# Swapping side chains on a minibinder for a Paracoccus cupin

A phenylalanine on a loop offered an aromatic ring that both of the binder's contact helices leaned on. It belonged to the target, a cupin domain-containing protein from Paracoccus, and the binder was a 93-residue miniprotein. Every structure and outcome described here was computed, and none was measured in an assay.

The target sequence, possibly one domain of the full protein: MQAIIHKGELHKFDERGFEQLFASNGWTNAWVNGVFEYDHYHTNTHEVLGCYAGHARIRFGGPQGEVVELEAGDVVVIPAGLAHCRLDASPEFGVVGAYPDGAEPDLKRGPGEALDLPRPEADPALGPGRGFAG

The starting binder: MSVEQEFREVGDKLTKAILDNAENEEHYAIGAAVMAFAHKMLPAYRRRRGMRGRKRRLARRFRRFIRRHRRFFRRRGLLPRALRLLRLMRLLI

This is the structural model for those sequences.
Amino acid sequence: MQAIIHKGELHKFDERGFEQLFASNGWTNAWVNGVFEYDHYHTNTHEVLGCYAGHARIRFGGPQGEVVELEAGDVVVIPAGLAHCRLDASPEFGVVGAYPDGAEPDLKRGPGEALDLPRPEADPALGPGRGFAG
Amino acid sequence: MSVEQEFREVGDKLTKAILDNAENEEHYAIGAAVMAFAHKMLPAYRRRRGMRGRKRRLARRFRRFIRRHRRFFRRRGLLPRALRLLRLMRLLI
Repeated sequence: MQAIIHKGELHKFDERGFEQLFASNGWTNAWVNGVFEYDHYHTNTHEVLGCYAGHARIRFGGPQGEVVELEAGDVVVIPAGLAHCRLDASPEFGVVGAYPDGAEPDLKRGPGEALDLPRPEADPALGPGRGFAG
Repeated sequence: MSVEQEFREVGDKLTKAILDNAENEEHYAIGAAVMAFAHKMLPAYRRRRGMRGRKRRLARRFRRFIRRHRRFFRRRGLLPRALRLLRLMRLLI
């Protein structure tokens, strides 16, 4: 499994804009923060992050995983079980996080787990039948 | 450093310390709960009606959470950090 990245489409969105977009597609329980600097993952839900400010390098899939550069306007959809951690970030780096149906995520540390949680009917940014929901 | 920045830092470090020494599912659940409290204090939309009341309820819920798990926090030397996070929550109200 791998993260799905929507590059650059929303570079003018602020915290509220990302929250509203994600909620319109059924992804709620939104928060604002950074990304933990250690490998972590959620087993009970998928997660979306919308970068509203700054930039960061995020590693997906544990120590041997792929490093992705995330910048303002980018969205990443993280399947349940996929480990992620922030390698570095600009001082202003910030993301909005949200979850399908407003799930309350658990929290695990480590390289991840192979999971196959059902995907919701809508991608958090692209809507029904697209991206993560395709 | 702002109160928000300090809150994020203390919350992240407390969560990490809980997970570094987690021995069972209850310990992982304690870590996830601390993360949830921190996230709910810093919602994506900062200027919403009723936010002060919601933040007060959240701080009271976190205080009760610390008391419920007091032995866990004490045995790991994390009680001072948990109480510091609660004080920072109160400053964010």

That ring was target Phe36, contacted by binder Asp12 and Thr15 on helix 1 and Met35 on helix 2. Elsewhere, the binder met a target strand around Val32 and a charged loop stretch from Glu104 to Arg109. At each step, a script made one swap in the current lead, meaning the best design so far.

## Step 1: Ala17 to Ile

Binder Ala17, on helix 1, had no consistent contact with the target. Swapping it for isoleucine was predicted to destabilize the complex severely, leaving no reliable pose. The contacts did not explain this, although a larger, branched side chain may have disturbed the binder's own packing.

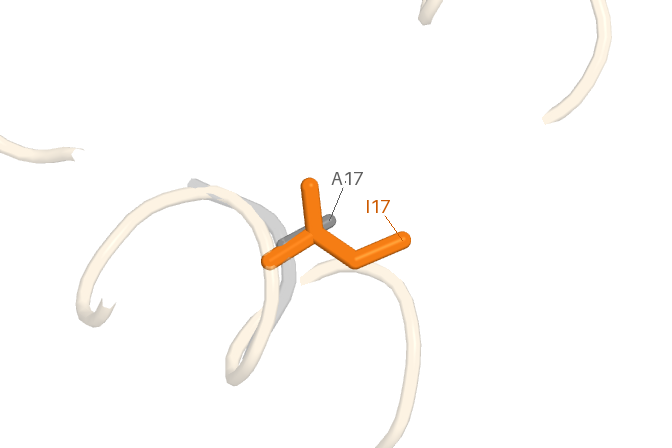
Ala17 to Ile, overlaid on the earlier pose, with the old side chain gray and the new one orange; target residues, blue in these close-ups, were too distant to draw here. In every panel, a dashed line is a polar contact in that particular model; the discussion ignores those that don't recur across predictions.

## Step 2: Glu25 to Val

On helix 2, binder Glu25 formed a salt bridge with target Lys108. With valine there, the predicted complex was far less stable, and the binder could not be placed with confidence. Valine is short and uncharged, so losing the charge pair was a likely cause.

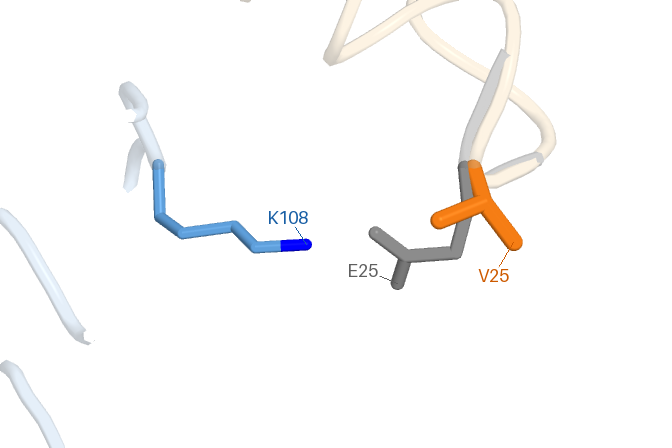
Glu25 to Val, overlaid on the earlier pose beside target Lys108.

## Step 3: Leu42 to Asn

Binder Leu42, farther along helix 2, only grazed target Val32. Asparagine was predicted to stabilize the complex, and this variant became the current lead.

Asn42 rested against Val32, and their backbones shared a hydrogen bond. Since that bond used main-chain atoms, the benefit may have been indirect, with a more compact, polar side chain letting the helix settle closer to the strand.

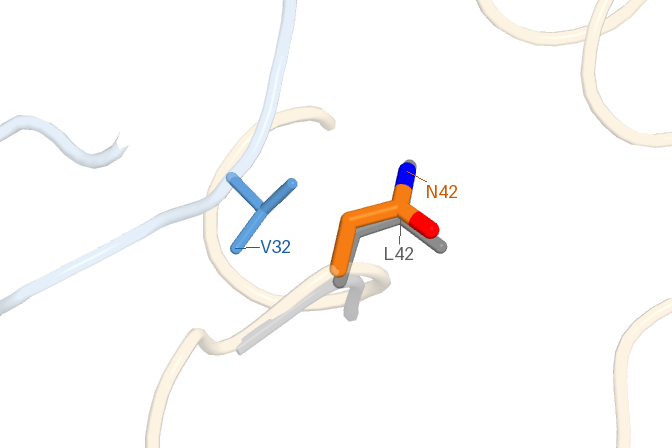
Leu42 to Asn, with target Val32.

## Step 4: Asp20 to Ala

Binder Asp20 linked helix 1 to target Arg109 through a salt bridge. The alanine swap was predicted to destabilize the complex greatly, and no dependable pose emerged. A methyl group cannot pair with arginine's positive charge, which probably cost the helix an anchor.

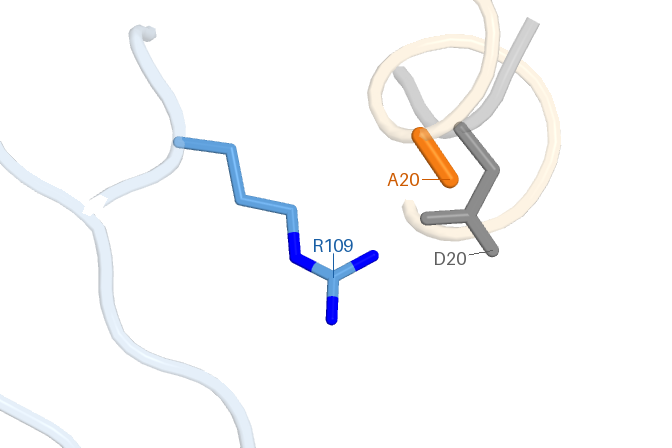
Asp20 to Ala, overlaid on the earlier pose beside target Arg109.

## Step 5: Ala32 to Tyr

The small side chain of binder Ala32, on helix 2, lay against target Asp106. Tyrosine brought a large predicted loss of stability, with no convincing bound arrangement. Where a methyl group already reached the target loop, there was probably too little room for an aromatic ring.

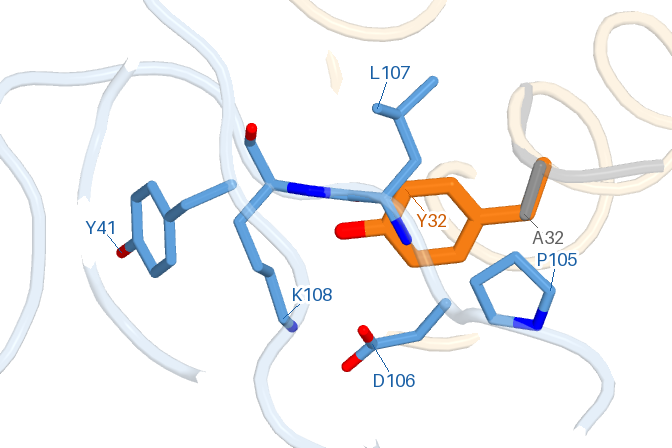
Ala32 to Tyr, overlaid on the earlier pose with target Tyr41 and Pro105 through Lys108.

## Step 6: Asp12 to Pro

Binder Asp12 sat on helix 1 against target Phe36. Proline was predicted to destabilize the complex sharply, and the binder's position became uncertain. Losing the small, polar aspartate may have mattered in itself. Proline also lacks the backbone amide hydrogen that a regular helix uses for hydrogen bonding.

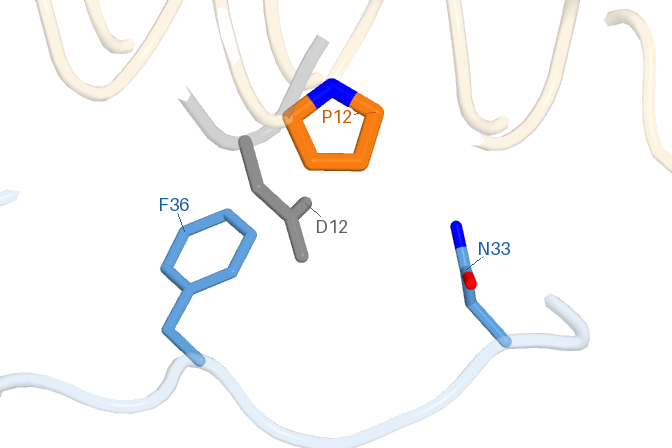
Asp12 to Pro, with target Asn33 and Phe36.

## Step 7: Asp12 to Tyr

This swap put tyrosine in place of the same aspartate beside target Phe36. The modelled complex was strongly destabilized and had no trustworthy pose. Aromatic rings often pair well, but this spot may have lacked the space for one, or depended on aspartate's polar end.

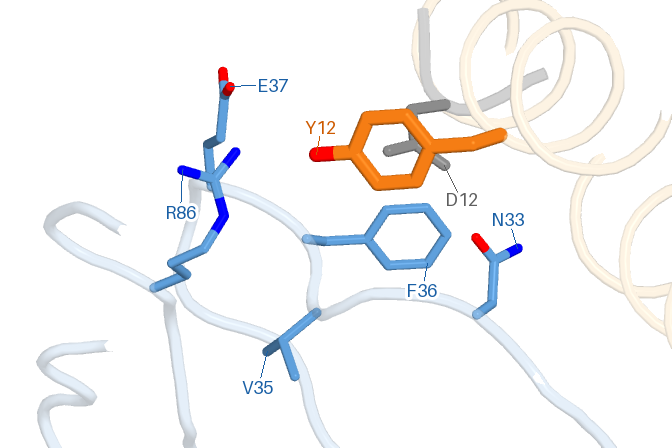
Asp12 to Tyr, with target Asn33, Val35, Phe36, Glu37 and Arg86.

## Step 8: Asp20 to His

Binder Asp20, the partner of target Arg109, was changed to histidine. Predicted stability fell steeply, and no reliable pose was found. Histidine can form hydrogen bonds but, like alanine, offers no negative charge, suggesting that the charge was what this position needed.

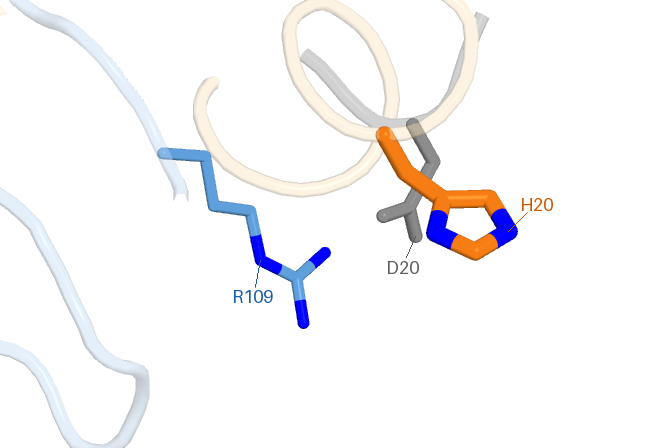
Asp20 to His, overlaid on the earlier pose beside target Arg109.

## Step 9: Asp12 to Ile

Isoleucine replaced binder Asp12 at its contact with target Phe36. The swap was predicted to destabilize the complex badly, leaving the binding geometry unresolved. A hydrophobic side chain was apparently no substitute for a short acidic one, even next to an aromatic ring.

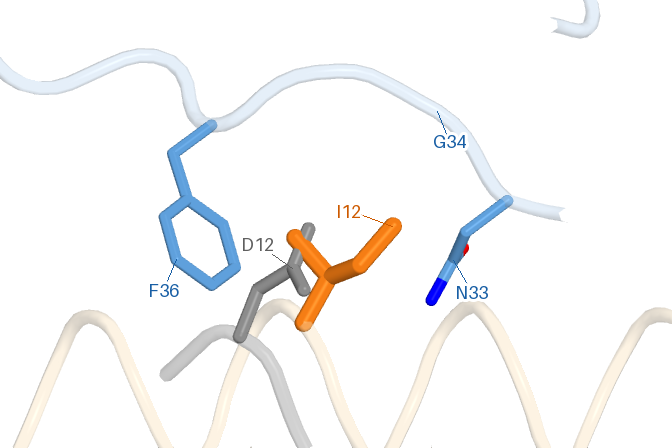
Asp12 to Ile, with target Asn33, Gly34 and Phe36.

## Step 10: His39 to Glu

Binder His39, on helix 2, leaned on target Trp31. Glutamate made the computed complex far less stable, with no credible placement of the binder. Histidine's flat ring plausibly suited the tryptophan surface better than a flexible carboxylate, which is costly to shield from water.

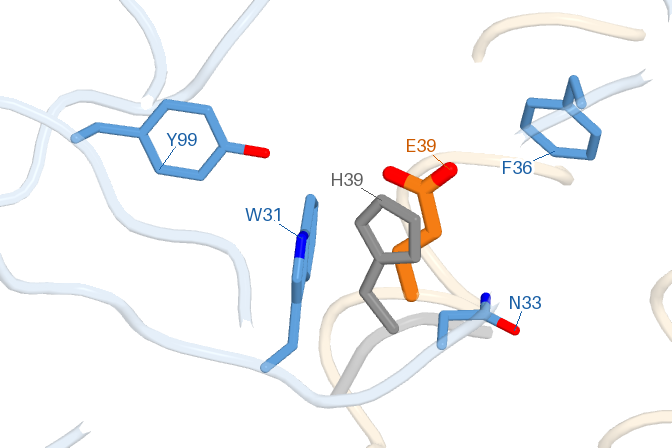
His39 to Glu, with target Trp31, Asn33, Phe36 and Tyr99.

## Step 11: Lys16 to Arg

Binder Lys16, on helix 1, touched target Tyr38 and Arg109, bringing like charges close together. Arginine left predicted stability essentially unchanged, so the current lead kept its lysine.

The arginine still met Tyr38 and formed a salt bridge with target Glu37. Elsewhere, binder Asn42 gained a hydrogen bond to the backbone of target Val32. The new bridge may have done little more than replace interactions with water.

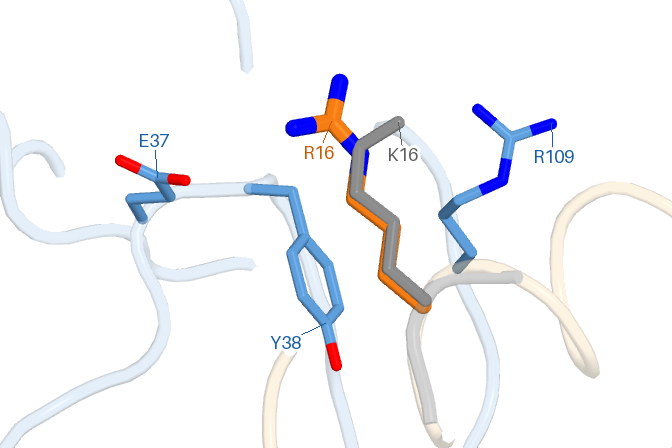
Lys16 to Arg, with target Glu37, Tyr38 and Arg109.

## Step 12: Asp12 to Trp

Binder Asp12, still resting on target Phe36, was swapped for tryptophan. A major destabilization was predicted, and no pose could be trusted. Proline, tyrosine, isoleucine and tryptophan differ widely in shape, so the simplest reading was that aspartate's combination of small size and polarity mattered.

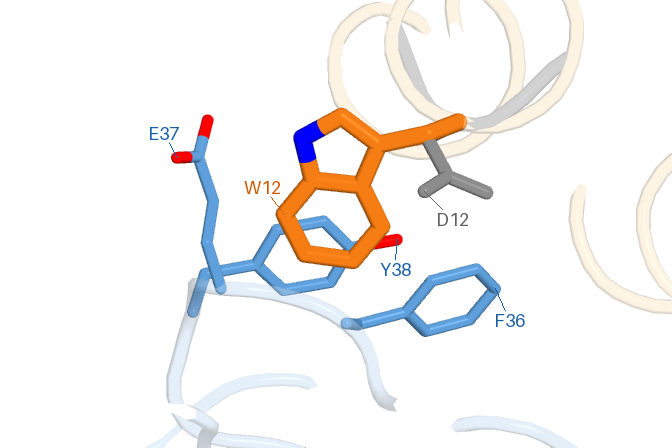
Asp12 to Trp, overlaid on the earlier pose with target Phe36, Glu37 and Tyr38.

## Step 13: Ala36 to Arg

From helix 2, binder Ala36 scarcely reached target Glu104. The arginine swap was predicted to stabilize the complex, and it joined Asn42 in the current lead.

Arg36 lay along target Glu104 and Pro105 and hydrogen-bonded to the Pro105 backbone. The bond from binder Asn42 to the target Val32 backbone also appeared. Arginine's length probably closed a gap that alanine left open, and its charge suited the acidic neighborhood.

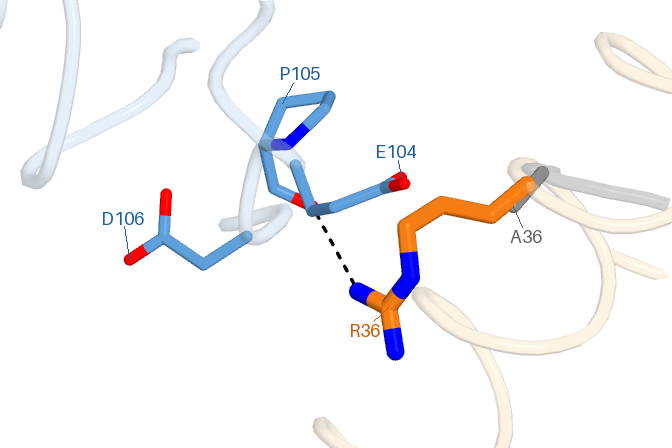
Ala36 to Arg, with target Glu104, Pro105 and Asp106.

## Step 14: Arg8 to Trp

Binder Arg8, early in helix 1, lay against target Asn33. Tryptophan was predicted to destabilize the complex by a wide margin. It still touched Asn33, but binder Asp12 now sat near target Glu37, another negative charge. The rigid ring may have nudged the helix into a less favorable position.

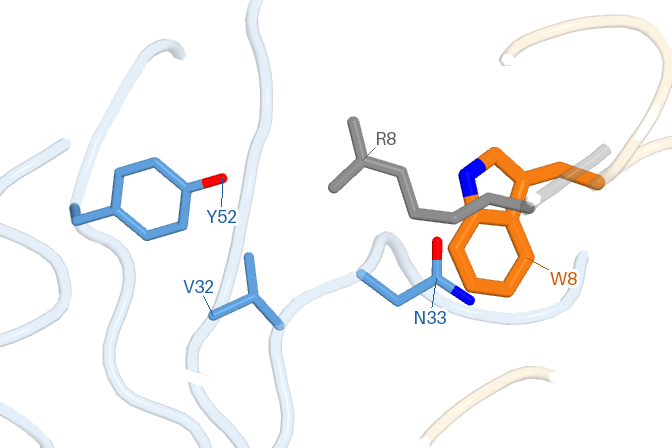
Arg8 to Trp, with target Val32, Asn33 and Tyr52.

## Step 15: Arg8 to His

Histidine was next to replace binder Arg8 beside target Asn33. This destabilized the predicted complex, though less than tryptophan had. The Asn33 contact again survived, so it did not explain the loss. Neither ring offered arginine's flexible reach or dependable positive charge, and either property could have mattered.

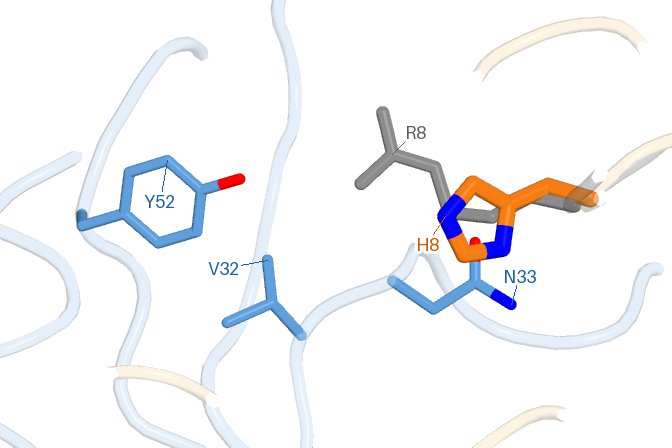
Arg8 to His, with target Val32, Asn33 and Tyr52.

## Step 16: Pro43 to Tyr

Binder Pro43, in helix 2, made only glancing contact with target Ala30, Trp31 and Val32. With tyrosine, the complex was predicted to be more stable, and the swap was carried forward alongside Asn42 and Arg36.

Tyr43 settled against those residues and target Glu19, to which it also hydrogen-bonded. Other hydrogen bonds appeared, from binder Arg8 to target Tyr52 and from binder His39 to target Asn33 and, backbone to backbone, Val32. Binder Lys40 lost its salt bridge with target Glu104. The ring probably filled unused space, while removing proline may have let the helix seat better.

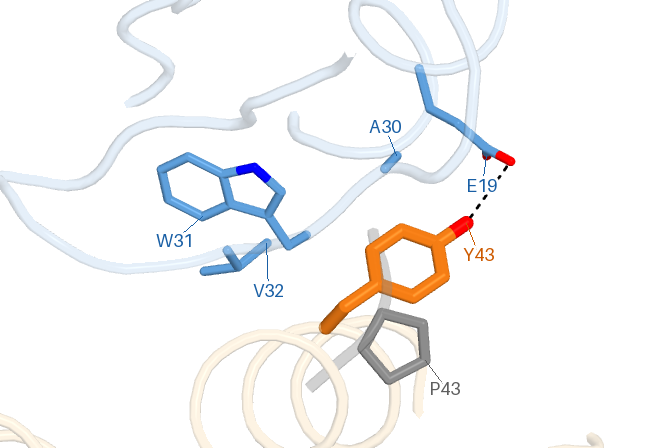
Pro43 to Tyr, with target Glu19, Ala30, Trp31 and Val32.

## Step 17: Lys16 to Glu

Binder Lys16 rested on target Tyr38, near the positive charge of target Arg109. Reversing its charge with glutamate was predicted neither to stabilize nor to destabilize the complex appreciably, and lysine stayed.

Glu16 kept the Tyr38 contact and formed a salt bridge with Arg109, but it also approached target Glu37. Between neighbors of opposite sign, attraction and repulsion may have roughly cancelled.

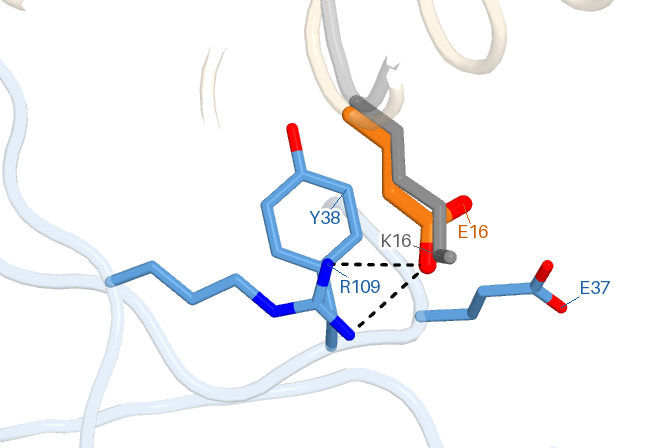
Lys16 to Glu, with target Glu37, Tyr38 and Arg109.

## Step 18: Tyr43 to Ile

Binder Tyr43 covered target Ala30 through Val32 and hydrogen-bonded to target Glu19. Isoleucine was predicted to destabilize the complex heavily, leaving no well-defined pose. Like proline, it lacks tyrosine's reach, flat ring and hydroxyl group, which suggested that hydrophobic character alone was not enough here.

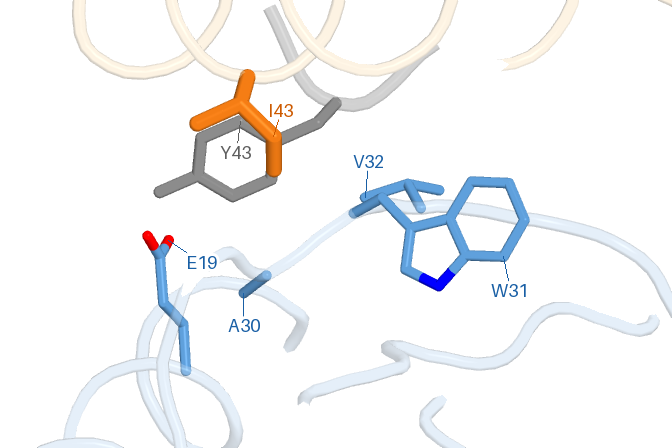
Tyr43 to Ile, with target Glu19, Ala30, Trp31 and Val32.

## Step 19: Arg46 to Asn

Binder Arg46, on helix 2, lay against target Glu15 and Val32 and formed a salt bridge with the glutamate. Asparagine destabilized the modelled complex and was not kept. It only brushed those residues, probably because it was too short to reach them well and had no charge to pair with Glu15.

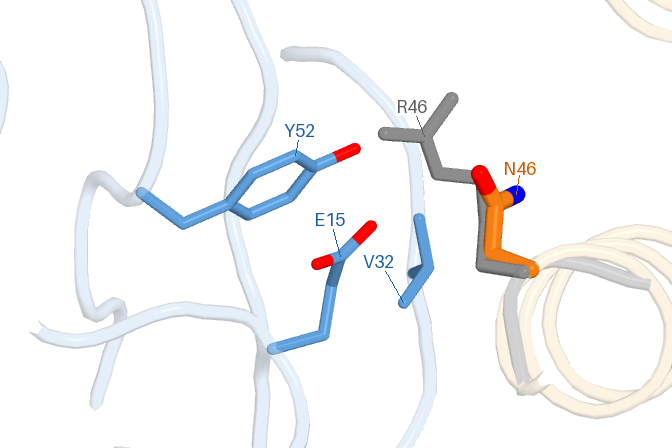
Arg46 to Asn, with target Glu15, Val32 and Tyr52.

## The final design: Leu42 to Asn, Ala36 to Arg and Pro43 to Tyr

The best design was the lead established in step 16: MSVEQEFREVGDKLTKAILDNAENEEHYAIGAAVMRFAHKMNYAYRRRRGMRGRKRRLARRFRRFIRRHRRFFRRRGLLPRALRLLRLMRLLI

Its three swaps all lay on helix 2, and together they were predicted to stabilize the complex greatly relative to the start. In the final model, binder Arg36 also formed a salt bridge with target Glu104, while binder Lys40 hydrogen-bonded to target Asn29 and the Ala30 backbone. Binder Asp12 and Asn42 both hydrogen-bonded to target Asn33, offering a possible reason why the aspartate had been so hard to replace.

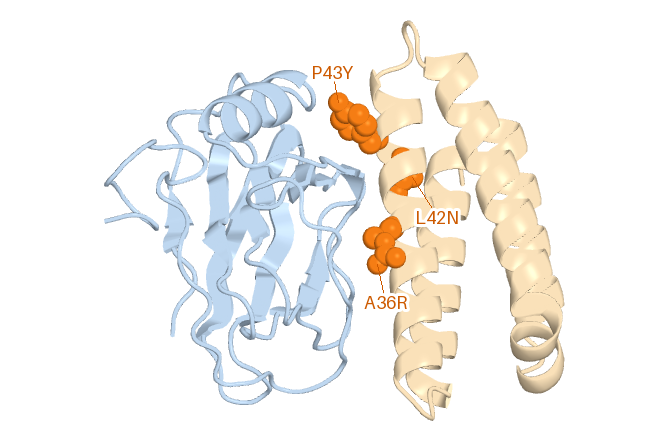
The whole final complex, with the target pale blue, the binder pale orange, and the swapped side chains Arg36, Asn42 and Tyr43 as orange spheres.

## What this target wants from a binder

Along the target strand at Trp31 to Asn33, the predictions favored rings and hydrogen-bonding groups on the binder: histidine at 39, a compact asparagine at 42, and a tyrosine at 43 that reached target Glu19. Long arginines were preferred at binder positions 8 and 46, where they met target Tyr52 and Glu15, respectively.

At the charged loop, they favored complementary partners, with binder Asp20 facing target Arg109, Glu25 facing Lys108, and Arg36 facing Glu104. Small side chains fared best at binder Ala32 and at Asp12, beside target Phe36. Binder Thr15, Leu19 and Met35 supplied packing but were never varied, while position 16 tolerated either charge.

The predictions argued against removing the charges at binder positions 20, 25 and 46, putting rings at 8 or 32, making 12 hydrophobic, or giving up the rings at 39 and 43. Even Ala17, with no regular target contact, did not tolerate isoleucine. Every predicted gain came where a binder residue had only just reached the target and its replacement made fuller contact and added a hydrogen bond.